Designing a minibinder for a cyanobacterial NusB-domain protein

The starting design is a helical minibinder of 63 residues, set against a NusB/RsmB/TIM44 domain-containing protein from Cyanophyceae.

Target sequence: MTSSNNPRQLAFLALQTIYRRGQFADIALDKHLNQMCLSPVDRRLATELVYGCVRRARSLDALIDQLAKKPANQQPPDLRIILHLGLYQLGYLTQIPAAAGVNTTVELARHSSLTGLTGLVNGILRQYLRQCSDQISPKAVPPEIVTSELVTSEPVTPKGHSPFFQGLDGLRIPPTN

Starting binder: SREEKFRDLVDLVAMFFYRLEPSPGDPEELKRRVKEELRKEGYTEEEIEKAFKIVEERRKARQ

Predicted starting complex, target first:
Amino acid sequence: MTSSNNPRQLAFLALQTIYRRGQFADIALDKHLNQMCLSPVDRRLATELVYGCVRRARSLDALIDQLAKKPANQQPPDLRIILHLGLYQLGYLTQIPAAAGVNTTVELARHSSLTGLTGLVNGILRQYLRQCSDQISPKAVPPEIVTSELVTSEPVTPKGHSPFFQGLDGLRIPPTN
Amino acid sequence: SREEKFRDLVDLVAMFFYRLEPSPGDPEELKRRVKEELRKEGYTEEEIEKAFKIVEERRKARQ
């Protein structure tokens, strides 16, 4: 694993603990952050990935259901986590270039004993990008609005999307001065 | 169930504290708005207050 992918590796380990053992996200994240030396920027990325995936787990599962042959609940658990991380970066973290989001997620799968599935991961993530491009045409929209809508809107309405996530998706973190 | 929904609530509250931490706005007003949205989502006042207390205590313990 390259040093540039350490925050994604940390997020993967934390999500394993959360999804497999029912650990709270803040506790799992604190444990792994204390065990790995990350820069402040990398700590923020790992933290954003963990909370983002937990918050949007049902939406991310719905994307897997649409993009893969098997539904999310029939995927290997580690593959589901990898796909959550990849789809979250591509769908919600607009500051990450799409190629970087795909490549780092494929590399994460390779280092997580999923080497035989890296082609599947790559294919699913690139299919997601094609669907986003086909459904959303860029228009002249102010940058603040575009960024917010990309974070809160998805190319496809996820199956099983809970009303409690809909209400909270509209809340924005004010920019840091 | 119900336990899983409450655990999801605690994680949502922790996430909001993380995202509000760098915010320049009034943190008490932002918390009030988050609590209002959680009530609209169907969480009870008791669940919301308990989740906030748990997360606030955990954040203080990390200092």

The binder's first helix does most of the touching. Its Arg7, Val10 and Asp11 gather around target Phe24, its Ala14, Met15 and Tyr18 lie against target Tyr51, and its Arg19 pairs with target Glu48. From the third helix, binder Arg58 and Arg62 form salt bridges with target Asp26 and Asp30, respectively.

All structures and outcomes here are computed predictions, and nobody has measured binding. Each candidate makes its substitutions in the binder, starting from the best design so far.

Q: What happens when arginine 19 is changed to methionine?

A: Predicted affinity falls, and the starting design stays. The arginine forms a salt bridge with target Glu48, although it also sits near the like-charged target Arg55. The methionine candidate cannot be placed with confidence, which suggests that the salt bridge is worth more than relief from that repulsion.

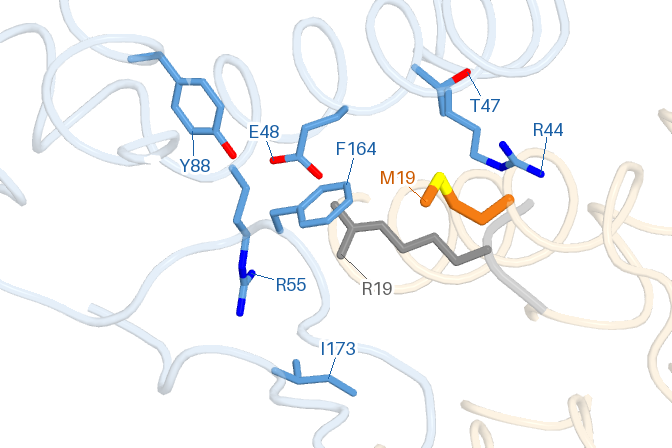
Arginine 19 to methionine near target Glu48 and Arg55, with the old side chain gray, the new one orange and target residues blue. These views use one predicted model apiece and draw its polar contacts as dashes; the text follows the consensus of the predictions, so the two can differ.

Q: How about proline 22 to glutamine, farther along the first helix?

A: This candidate ranks higher and is carried forward. Proline only grazes target Arg44, whereas glutamine's longer, polar side chain allows a hydrogen bond to it. That bond is a likely source of the gain, though the binder also shifts, bringing its Leu12 against target Leu171.

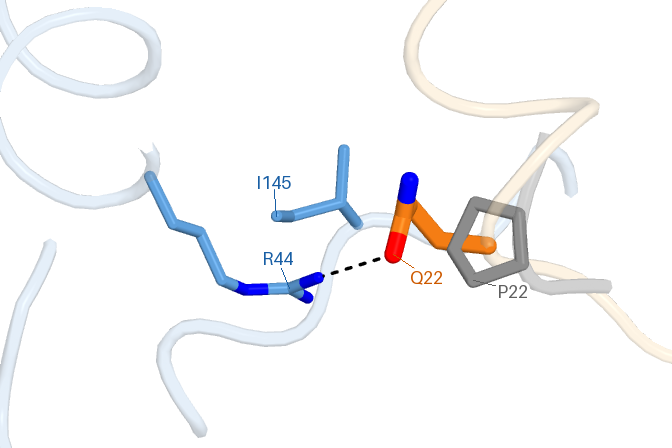
Proline 22 to glutamine beside target Arg44 and Ile145, with the old binder laid onto the new pose.

Q: What follows from glutamate 4 to glutamine together with arginine 7 to serine?

A: The modelled interaction gets much weaker, with no reliable placement. Binder Glu4 only brushes target Arg172, but binder Arg7 hydrogen-bonds to the backbone of target Gly22 and lies against target Phe24. Losing arginine's reach is the likelier cause, although the pair leaves that unproven.

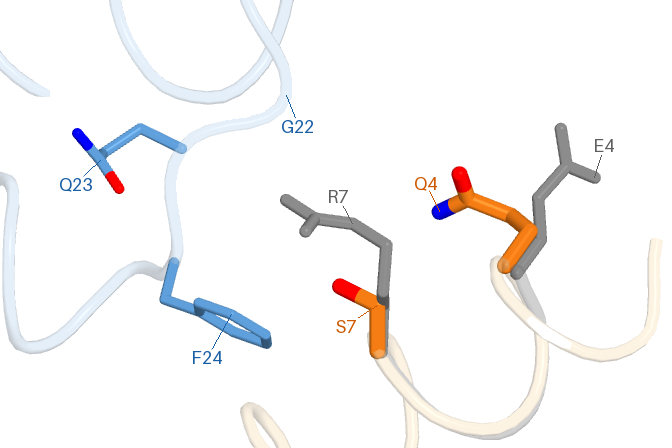
Arginine 7 to serine and glutamate 4 to glutamine, laid onto the earlier pose, with target Gly22, Gln23 and Phe24.

Q: How does glutamine 22 to tryptophan fare?

A: It comes out behind in the prediction. The binder moves, and the indole ring rests against target Arg44 without the hydrogen bond that glutamine makes. A polar partner seems to suit this arginine better than a bulky ring, so glutamine stays.

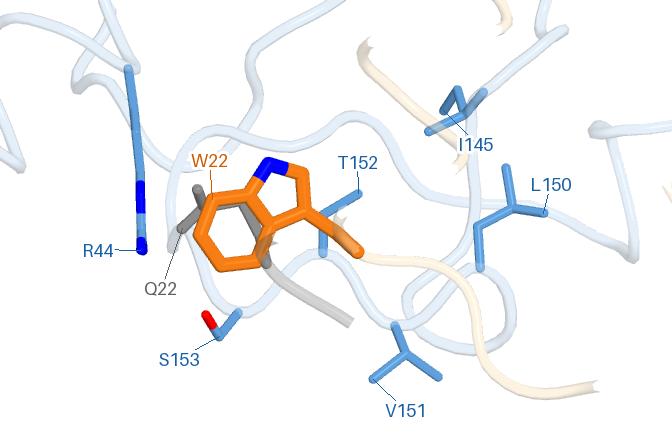
Glutamine 22 to tryptophan near target Arg44, Ile145 and Leu150.

Q: In the second helix, what do leucine 30 to isoleucine and glutamate 41 to aspartate do?

A: Predicted affinity is about unchanged, and neither is kept. In a shifted pose, binder Ile30 finds target Pro174, where leucine has no steady partner, while the shorter Asp41 loses glutamate's contact with target Leu168. The effects may cancel, or both may matter little.

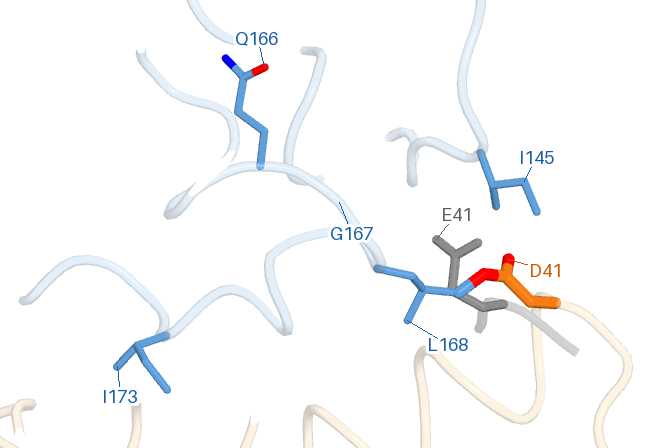
Glutamate 41 to aspartate near target Gln166, Leu168 and Ile173.

Q: What comes of changing methionine 15 to tyrosine?

A: The substitution is predicted to strengthen binding, giving a new best design so far. Tyrosine keeps methionine's contacts with target Tyr51 and Arg55 and adds target Leu171 as the pose adjusts. Its broad ring plausibly offers a better surface to aromatic and arginine neighbors.

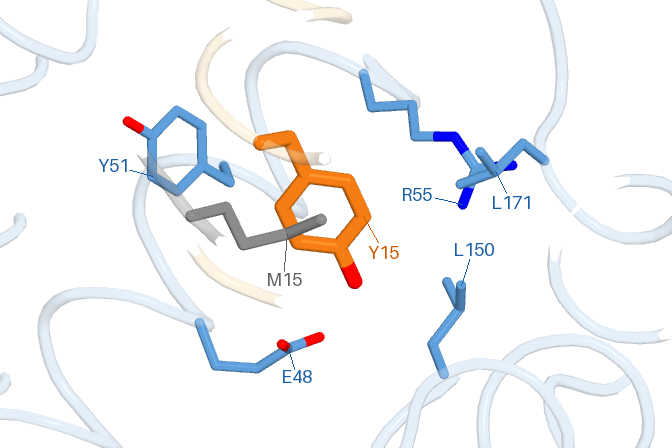
Methionine 15 to tyrosine among target Glu48, Tyr51, Arg55 and Leu171.

Q: What if leucine 12 to aspartate is combined with tyrosine 15 to phenylalanine?

A: The candidate ranks about level and is set aside. Binder Leu12 only skims target Arg55 and Arg172, whereas aspartate forms a salt bridge with Arg55 and touches target Leu171. Phenylalanine keeps target Tyr51 and Arg55 but loses Leu171. The shifted binder also pairs its Arg19 with target Glu48, so added salt bridges need not bring a net gain.

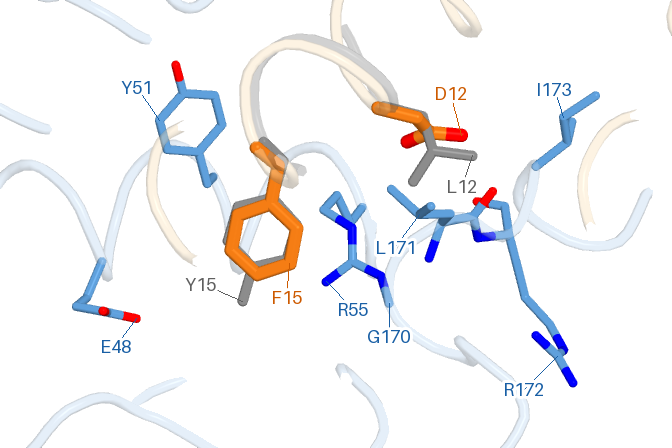
Leucine 12 to aspartate and tyrosine 15 to phenylalanine near target Tyr51, Arg55 and Leu171.

Q: How do arginine 19 to alanine and glutamate 37 to serine fare together?

A: Predicted affinity falls steeply. In the best design so far, Arg19 only brushes target Leu150 and Thr152, and alanine just reaches target Phe165. Binder Ser37 loses glutamate's contact with Phe165, while binder Leu12 moves against target Arg55. These modest changes do not readily explain so large a drop.

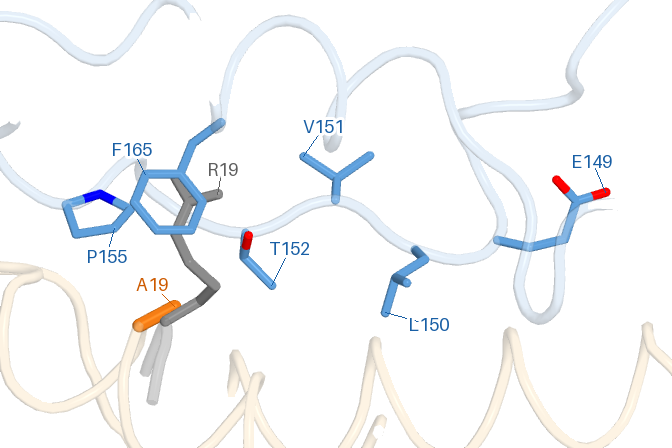
Arginine 19 to alanine near target Leu150, Thr152 and Phe165.

Q: What about aspartate 11 to methionine with glutamate 41 to isoleucine?

A: This pair ranks lower. Methionine spreads across target Ala25, Tyr51, Val54 and Arg55 but gives up aspartate's hydrogen bond to the Ala25 backbone. Isoleucine meets target Leu168 and Pro175, where glutamate hardly touches target Ile173. Binder Arg7 gains contact with target Gly22, and binder Tyr18 leaves target Tyr51. The added packing apparently fails to repay what is lost.

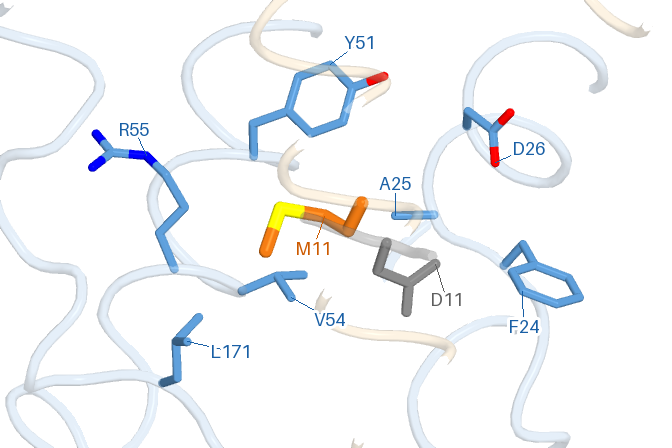
Aspartate 11 to methionine among target Ala25, Tyr51, Val54 and Arg55.

Q: Where does tyrosine 15 to leucine plus arginine 58 to isoleucine lead?

A: It comes out far behind in the prediction, without a trustworthy pose. The candidate removes both the ring lying against target Tyr51, Arg55 and Leu171 and the arginine that pairs with target Asp26 and rests on target Phe24 and Ile27. Either loss could be responsible.

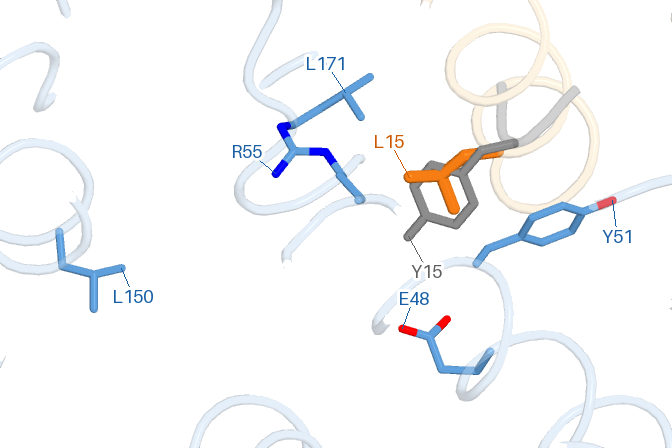
Tyrosine 15 to leucine near target Tyr51, Arg55 and Leu171.

Q: What does aspartate 11 to asparagine do?

A: Predicted affinity rises, and asparagine is carried forward. It keeps the hydrogen bond to the backbone of target Ala25 and adds contact with target Val54. The likely benefit is shedding a negative charge beside target Asp26 while preserving size and polarity. The binder also resettles, with its Arg7 against target Gly22 and its Leu12 against target Arg55.

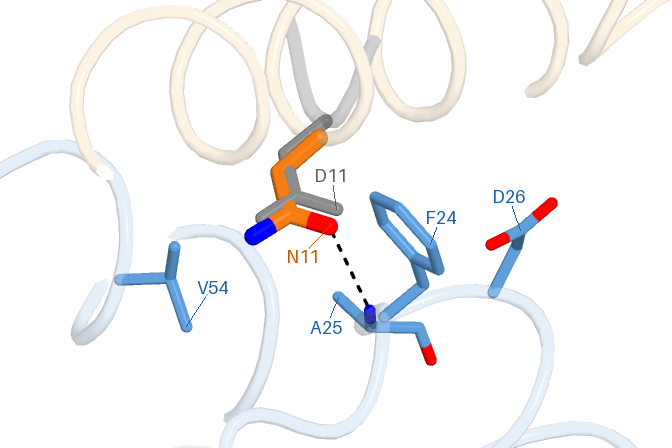
Aspartate 11 to asparagine beside target Ala25, Asp26 and Val54.

Q: And alanine 14 to tryptophan?

A: This is predicted to weaken binding greatly, and no dependable pose emerges. Alanine's methyl group sits against target Asp26 and Tyr51, where there is probably too little room for an indole.

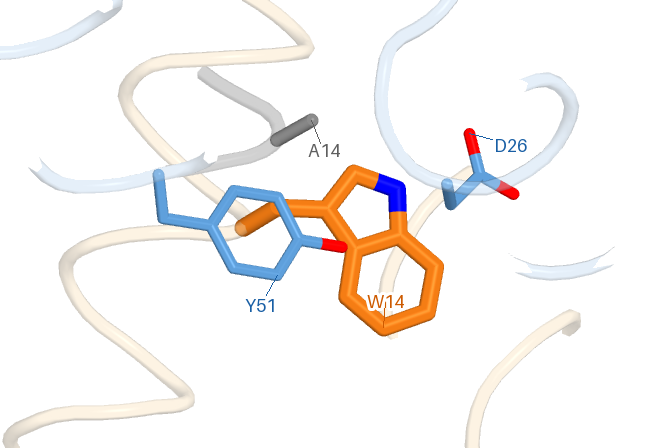
Alanine 14 to tryptophan beside target Asp26 and Tyr51.

Q: What results from leucine 12 to alanine with proline 24 to serine?

A: The modelled interaction gets stronger, and both are kept. Leucine lies against target Arg55, Leu171 and Ile173, while alanine only grazes target Arg55 and Phe164. Binder position 24, in a loop, has no steady contact either way. The pose shifts, and hydrogen bonds form from binder Tyr15 to target Glu48 and from binder Tyr18 to the target Arg44 backbone, while binder Arg62 pairs with target Asp26. A smaller side chain or a freer loop may let the binder seat better.

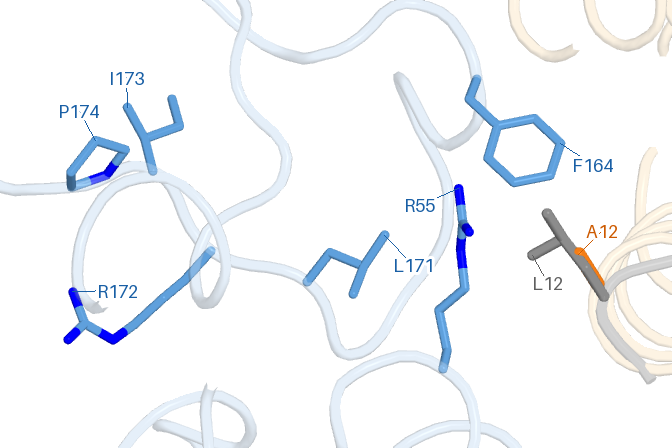
Leucine 12 to alanine near target Arg55, Phe164, Leu171 and Ile173.

Q: How does asparagine 11 to isoleucine compare?

A: It ranks far lower, and its placement is uncertain. Isoleucine is branched and nonpolar, so its side chain cannot take over the hydrogen bond to the backbone of target Ala25. Along with the earlier methionine candidate, this suggests that the site needs a small polar group.

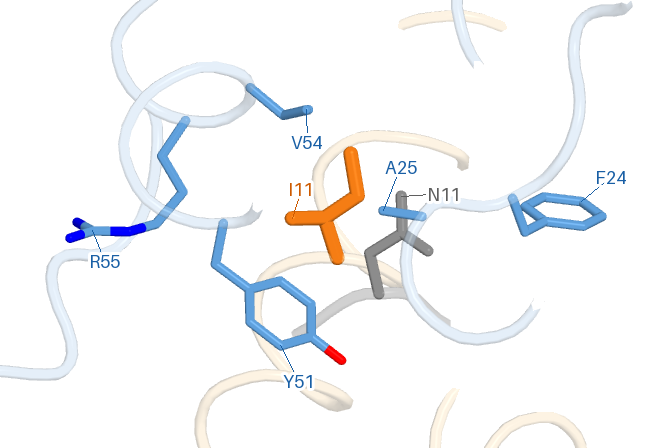
Asparagine 11 to isoleucine near target Phe24, Ala25 and Val54.

Q: What happens with arginine 19 to methionine alongside arginine 62 to glutamate?

A: The modelled interaction gets far weaker. Methionine loses the salt bridge to target Glu48 and finds no steady partner. Binder Glu62 gives up the pairing with target Asp26 and puts a negative charge near target Asp30. As the binder moves, its Tyr18 loses the hydrogen bond to target Arg44. Both substitutions plausibly spoil the match to these acidic patches.

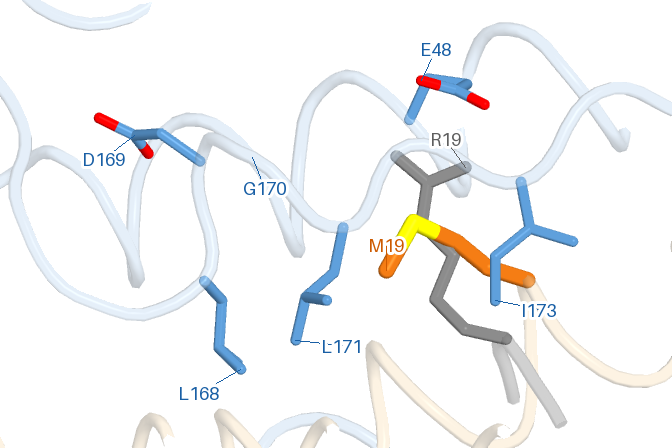
Arginine 19 to methionine near target Glu48, Leu168 and Leu171.

Q: What is the effect of arginine 7 to leucine?

A: Predicted affinity falls sharply. The pose shifts, yet leucine touches target Gly22 and Phe24 just as arginine does, so the contacts do not explain the result. Given the earlier serine candidate, arginine's length and charged tip may both count.

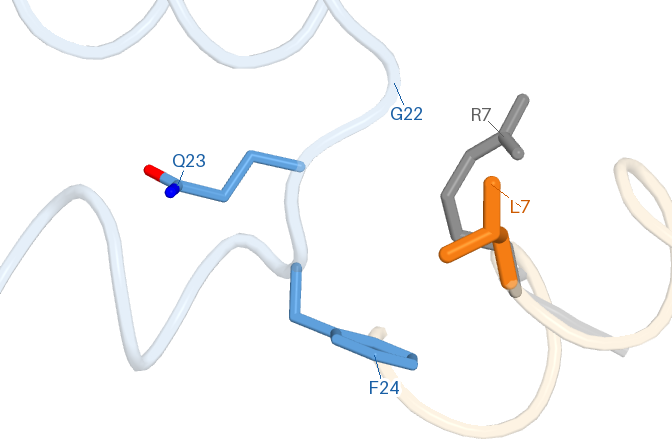
Arginine 7 to leucine beside target Gly22, Gln23 and Phe24.

Q: How about tyrosine 18 to phenylalanine with lysine 50 to glutamate?

A: The pair comes out ahead in the prediction and is adopted. Phenylalanine gives up the hydrogen bond to the target Arg44 backbone but nestles against target Arg44 and Glu48, besides Thr47 and Tyr51. Binder Tyr15 gains contact with target Gly52 and a hydrogen bond to target Tyr88. Better ring packing is a plausible cause. Binder position 50 has no steady contact before or after, though its charge reversal could act at a distance.

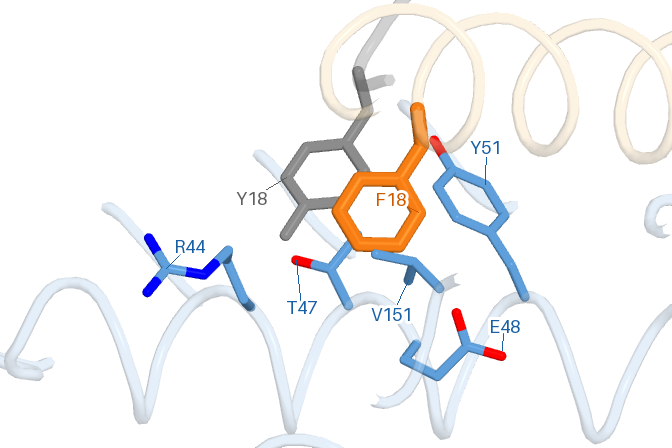
Tyrosine 18 to phenylalanine among target Arg44, Thr47, Glu48 and Tyr51.

Q: What does phenylalanine 18 to leucine bring?

A: It is predicted to weaken binding greatly, so phenylalanine stays. Leucine retains target Thr47 and Tyr51 but loses Arg44 and Glu48. In the altered pose, binder Ala12 leaves target Arg55, and binder Tyr15 no longer packs against target Glu48 and Gly52. An aromatic ring here seems to help seat the whole helix.

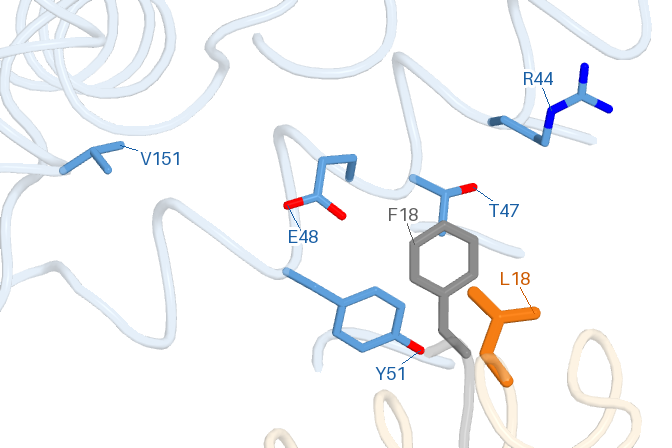
Phenylalanine 18 to leucine among target Arg44, Thr47, Glu48 and Tyr51.

The best design overall carries Asn11, Ala12, Tyr15, Phe18, Gln22, Ser24 and Glu50. It ranks far higher than the start, and its interface is predicted with confidence.

Final binder: SREEKFRDLVNAVAYFFFRLEQSSGDPEELKRRVKEELRKEGYTEEEIEEAFKIVEERRKARQ

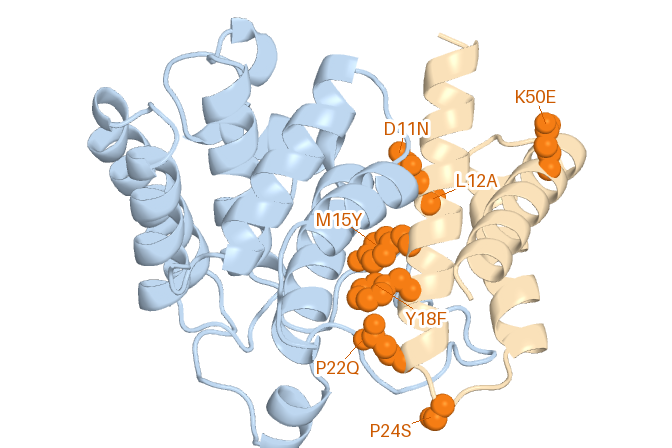
The whole final complex, with the target pale blue, the binder pale orange and side chains that differ from the start as orange spheres.

For this target, the predictions favor a first helix with aromatic rings around target Tyr51: tyrosine at binder position 15, which hydrogen-bonds to target Glu48 and Tyr88, and phenylalanine at 18. They favor a small residue at 14 and a compact, neutral hydrogen-bonding one at 11, facing the target Ala25 backbone. Glutamine is preferred at 22, although its bond to target Arg44 is absent from the final interface. Binder Ala12, Phe18, Ser24 and Glu50 all arrive in pairs, so their separate shares of the gain are unknown.

Around this core, the predictions favor keeping binder Arg7 by target Gly22 and Phe24, Arg19 by target Glu48, and Arg58 and Arg62 by target Asp26 and Asp30, though the last two are changed only in pairs. In the final model, the second helix also covers target Phe164 and Phe165 and pairs its Glu41 with target Arg55. The predictions argue against bulk at binder position 14, nonpolar side chains at 11, leucine in place of the rings, and removing or reversing the charges of these arginines.